Side-chain replacements in a minibinder for aspartate kinase

Our target was aspartate kinase from Bacillota, possibly a single domain of it: MNIIERITVTEDATLISLNDSPADIRLVATIFEMIRDAGIDVDMISQSPPNGQHSSLSFTVSGDDFGGILDIVAKLRSVNPDLKISVSGGNCKISIFGEAMKGKPGVAAKVFKAAAAVNADLRMICTSETDISLLIVKADVDAVINAIRAEFA

We began with this 91-residue minibinder: GEIIYTVRMTYIYEGETKEIEFSLPKELLKRLFSPLLSKDKEKRAKAIEELIELIKEGKAKIIKAEDGFNPKPYEVKYVSQKVIKMEEVDN

Here is the predicted structure of the unmutated complex.
Amino acid sequence: MNIIERITVTEDATLISLNDSPADIRLVATIFEMIRDAGIDVDMISQSPPNGQHSSLSFTVSGDDFGGILDIVAKLRSVNPDLKISVSGGNCKISIFGEAMKGKPGVAAKVFKAAAAVNADLRMICTSETDISLLIVKADVDAVINAIRAEFA
Amino acid sequence: GEIIYTVRMTYIYEGETKEIEFSLPKELLKRLFSPLLSKDKEKRAKAIEELIELIKEGKAKIIKAEDGFNPKPYEVKYVSQKVIKMEEVDN
């Protein structure tokens, strides 16, 4: 049985983080409408649970969309000057896919154990029943992939 | 006003992790951001050359660097970048 069917690397991901921002779904909707209107495809999205009135929202786009993101960030800051927004590049997404992952406990734990063994800088994690995606710095990609393959050998 | 962006760039050079912080206006950052991150060694080296020249011309300014910034462009590897500050300046 082959738990992992495919490992894919998406290079040149730009990470946008709104740190300690209002925990307001209307703000989230507005941001993603602006992104849609700019023709930008969003890949990974993560939001922390609210802590009081605030939470943190992170998402990734292609590096090709960096310029459009800067324009959106400028607009957001003009309306919400207190937003703490960071934009970082040099990230890669490692996507681990397998239908056999569905309903099988411990797959994510093995992936995280592998990443920990090489002290990877995990910046974002997104999962579904059949996919685990990790956002990490480019320098860690080969080591992480090798560790994952060893863990599932 | 014009927005000036401060970028923290981390890279490997001569086996060591190096870091530089530099600032520049939006249009220059938009032009350099993706090429500096390119896996294509030629494209990345050309972007490093351009950044060096922009710094010499004063169009990009070093904010923080221990030893200046004049690497051999083809020897710069594993670039990552983070925009750490955005400041509006009066015209």

Every complex here was modelled and every binding outcome predicted from those models, with nothing measured.

The first step was p.Ser34Asn, in the binder's first helix, and computed binding went up. The starting design had no reliable placement on the target, whereas Asn34 now hydrogen-bonded to the backbone of target Gly63. Its amide probably reached a loop that serine could not. This variant became the parent, meaning the best design so far, on which the next step was built and judged.

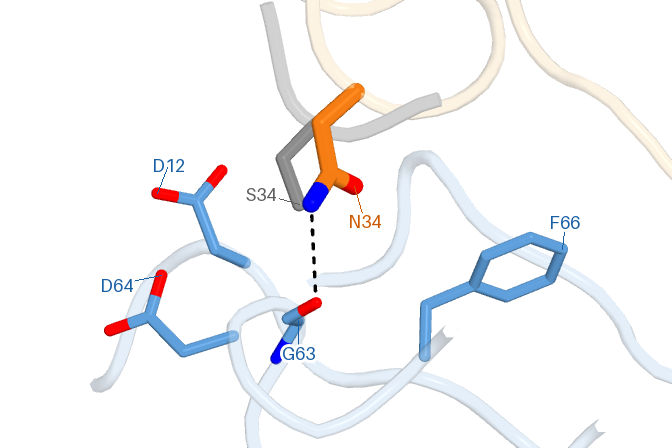
The replacement p.Ser34Asn near target Gly63, Asp64 and Phe66, with the old side chain gray, the new one orange and target residues blue. Here and below, any dashes link polar atoms that lie close in one sampled model; the text goes by what most predictions agree on, which may be fewer bonds.

Next came p.Phe33Trp in that helix and p.Val83Ile in the fourth strand, and the pair ranked far better. Binder Phe33 had rested against target Phe66 and Gly89; the broader tryptophan ring also covered Val87 and Ser88. Ile83 kept valine's contacts with target Phe66 and Val87, including a backbone hydrogen bond to the latter. The added coverage suggested a role for tryptophan, though the two changes were not separated. Both entered the parent.

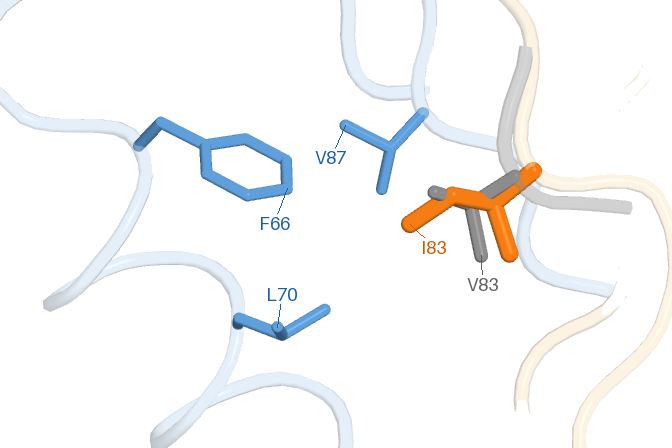
The replacement p.Val83Ile beside target Phe66, Leu70 and Val87.

With p.Trp33Val and p.Asn34Ser, the modelled interaction got much weaker. The binder no longer had a dependable pose, plausibly because the helix had given up both its large ring and its hydrogen bond to target Gly63. The parent stayed as it was.

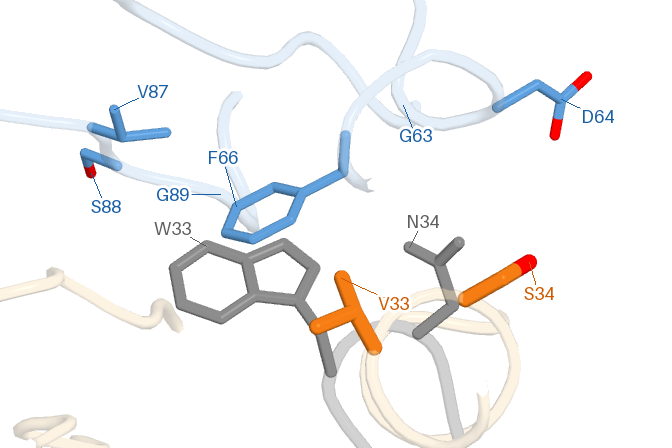
The replacements p.Trp33Val and p.Asn34Ser with target Gly63, Phe66 and Val87 to Gly89.

Then p.Gly1Arg was paired with p.Trp33Phe, and computed binding went down sharply. Neither residue at the binder's tip held a steady target contact. Phe33 still touched target Phe66 and Gly89 but lost Val87 and Ser88, making the smaller ring the likelier cause.

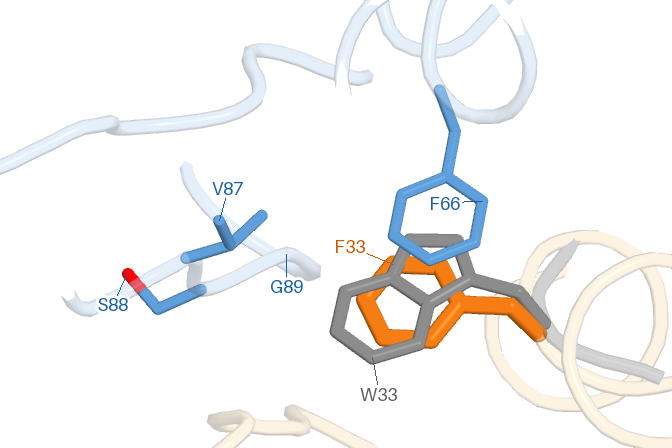
The replacement p.Trp33Phe against target Phe66, Val87, Ser88 and Gly89.

The combination of p.Tyr78Phe and p.Ile83Trp ranked far worse. In the parent, the loop residue Tyr78 lay against target Lys138 and Ala139, and Ile83 against Phe66 and Val87. The variant could not be placed with confidence. Tryptophan may have crowded the paired strands, although the missing tyrosine hydroxyl could also have mattered.

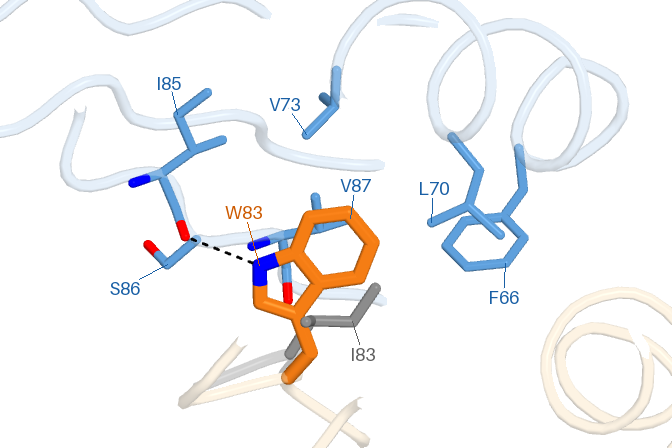
The replacement p.Ile83Trp among target Phe66, Leu70, Val73 and Val87.

When p.Trp33Phe came with p.Ile83Thr, the modelled interaction got weaker. The ring again lost target Val87 and Ser88. Thr83 kept the strand pairing and added a hydrogen bond to the backbone of target Val87, but gave up isoleucine's nonpolar packing. Elsewhere, binder Tyr5 bonded to the backbone of target Leu70 and binder Lys82 met Ser86, while binder Glu27 approached the like-charged Asp71. The new contacts apparently did not repay the losses.

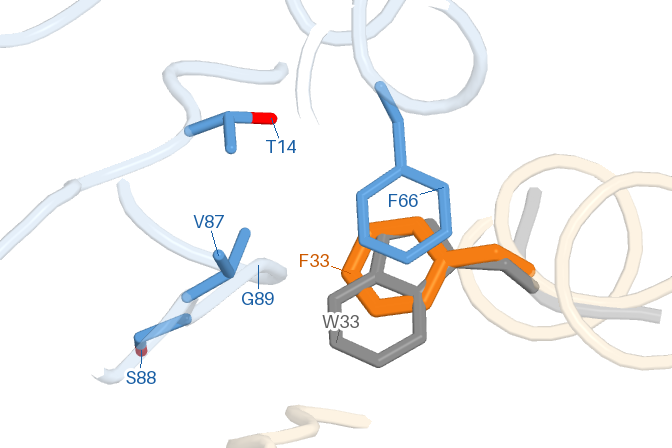
The replacement p.Trp33Phe with target Thr14, Phe66 and Val87 to Gly89.

A single replacement followed, p.Asn34Ala, and it ranked worse. Alanine only grazed target Gly63, and its methyl group could not make asparagine's hydrogen bond. With nothing else replaced, this was good evidence that the amide was useful.

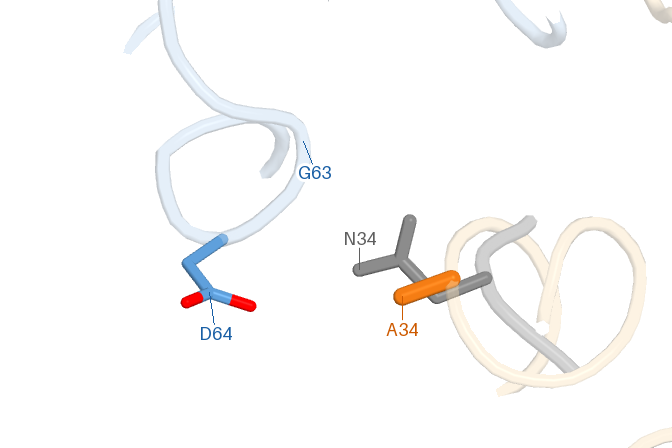
The replacement p.Asn34Ala next to target Gly63 and Asp64.

After p.Ile3Lys and p.Asn34Tyr, computed binding fell a long way, and no trustworthy pose remained. Binder Ile3, in a loop, had only brushed target Ala74. A bulky tyrosine may have fitted poorly where asparagine met target Gly63, but the new charge could have contributed too.

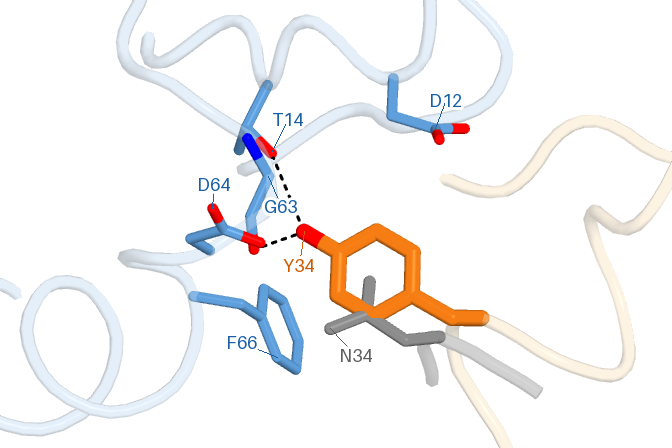
The replacement p.Asn34Tyr near target Asp12, Thr14, Gly63 and Phe66.

The next step joined p.Leu29Pro to p.Val79Ile and ranked far worse, leaving the binder's placement uncertain. Leu29 had nestled against target Phe66 and Leu70, while the loop residue Val79 hardly reached target Gly90. Proline lacks the backbone hydrogen a helix needs, so it may have disturbed the first helix as well as removing a nonpolar contact.

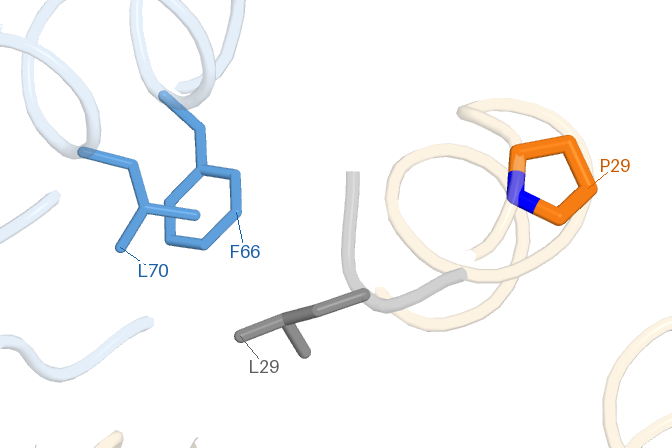
The replacement p.Leu29Pro, laid onto the parent's pose, with target Phe66 and Leu70.

In the fourth strand, p.Lys82Trp and p.Met86Lys together made the modelled interaction much weaker. Trp82 kept lysine's contact with target Ser88 and added Leu15, Ser86 and Arg123, and new hydrogen bonds appeared nearby. Met86, however, had packed against target Val73, Arg77 and Ile85. Lys86 retained only Arg77, losing a backbone hydrogen bond to it and bringing two positive charges together. Binder Leu29 also left target Leu70. Repulsion and lost packing seemed to outweigh the gains.

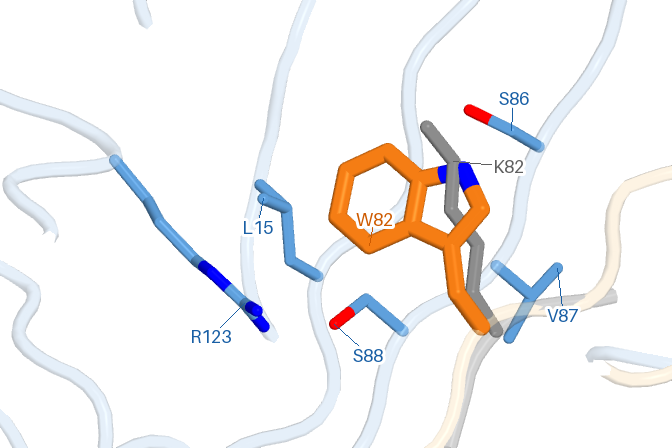
The replacement p.Lys82Trp with target Leu15, Ser86, Ser88 and Arg123.

With p.Trp33Ser and p.Gln81Thr, computed binding went down. Little Ser33 reached only target Phe66. Thr81, in the fourth strand, kept the backbone pairing with target Gly89 and added another hydrogen bond there. Among other adjustments, binder Asn34 lost its bond to Gly63, Leu29 lost Phe66 and Met86 lost Val73, suggesting that the effects spread across the interface.

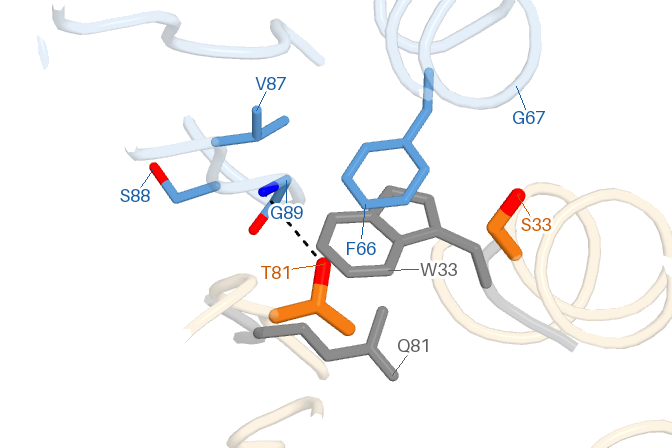
The replacements p.Trp33Ser and p.Gln81Thr beside target Phe66 and Val87 to Gly89.

On its own, p.Met86Val ranked worse. Valine still touched target Arg77 but lost the backbone hydrogen bond to it, along with the packing against Val73 and Ile85. Binder Trp33 also slipped off target Ser88. Being nonpolar was apparently not enough; this site seemed to need methionine's flexible reach.

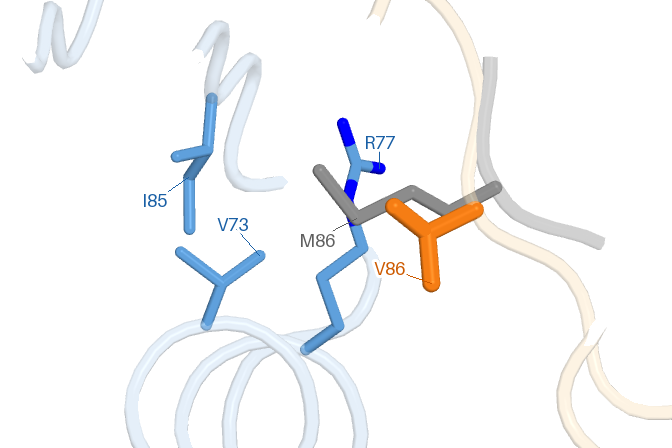
The replacement p.Met86Val among target Val73, Arg77 and Ile85.

Then came p.Lys26Ser in the first helix and p.Lys82Met in the fourth strand, and the modelled interaction got stronger. Ser26 gave up a salt bridge to target Asp71 and most of the contact with Leu70. Where Lys82 had leaned on target Ser88, Met82 paired its backbone with Gly89. Binder Ile84 now paired with target Val87 and touched Phe66, and Met86 paired with Ile85. The strand seemed to have slid into a better register, outweighing some packing lost by binder Leu29, Trp33 and Tyr78. Neither replacement was tested alone, and both passed into the new parent.

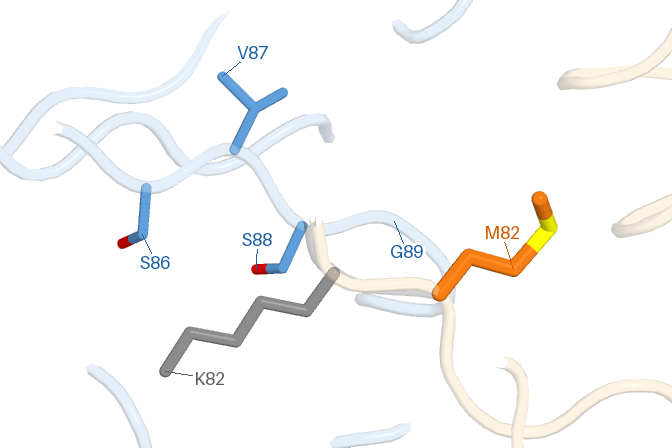
The replacement p.Lys82Met along target Ser86, Val87, Ser88 and Gly89.

Against that parent, p.Trp33Tyr with p.Gln81Val ranked worse. Tyr33 gained a hydrogen bond to target Thr14 but lost Ser88. Gln81 had barely reached target Gly89 and Arg123, whereas Val81 took over the backbone pairing with Gly89 from Met82. The pose shifted, and although some earlier packing returned, binder Ile84 lost target Phe66 and Val87. The strand may have slipped back toward its former register.

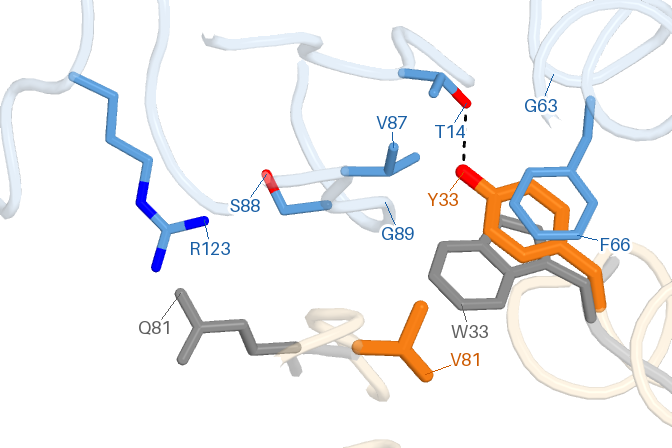
The replacements p.Trp33Tyr and p.Gln81Val with target Thr14, Phe66, Gly89 and Arg123.

The replacement p.Lys30Gly, in the first helix, sent computed binding down. Lys30 had laid its chain across target Gly67 and Leu70 and formed a salt bridge with Asp71. Glycine offered only a faint touch on target Phe66, and its flexibility may also have loosened the helix.

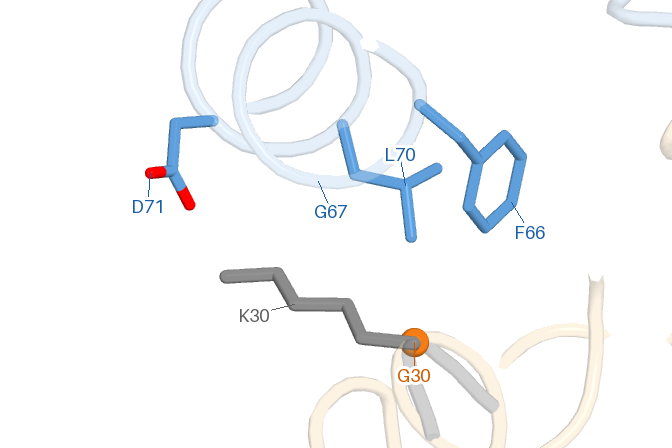
The replacement p.Lys30Gly facing target Phe66, Gly67, Leu70 and Asp71.

So our best design carried p.Lys26Ser, p.Phe33Trp, p.Ser34Asn, p.Lys82Met and p.Val83Ile. It ranked far better than the start, had a confidently predicted interface, and read: GEIIYTVRMTYIYEGETKEIEFSLPSELLKRLWNPLLSKDKEKRAKAIEELIELIKEGKAKIIKAEDGFNPKPYEVKYVSQMIIKMEEVDN

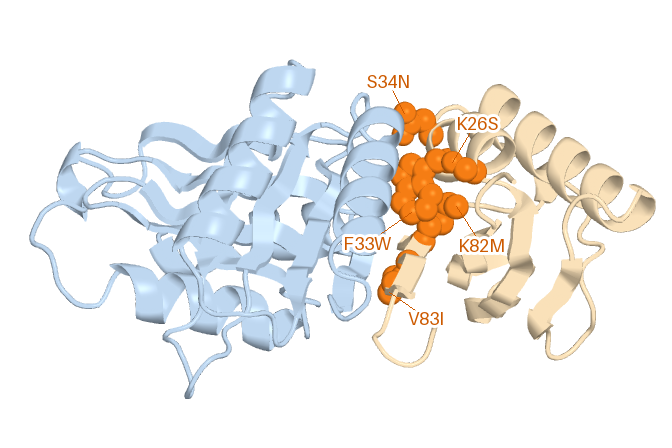
The whole final complex, with the target pale blue, the binder pale orange and side chains that differ from the start as orange spheres.

What, then, did this target want? The predictions favored nonpolar cover for target Phe66, supplied by binder Leu29, Trp33 and Ile84. On the binder's helix, they favored tryptophan at 33, asparagine at 34 to reach the backbone of target Gly63, and lysine at 30 opposite target Asp71. Along its strand, they favored backbone pairing through positions 82, 84 and 86, a moderately sized nonpolar residue at 83, and a long, uncharged methionine at 86.

They disfavored shortening binder positions 30, 34 or 86. Judging from paired replacements, they also argued against smaller residues at 33, bulky rings at 34 or 83, proline in the helix, and a positive charge beside target Arg77. Extra hydrogen bonds did not rescue predicted binding when the central packing or strand pairing was lost.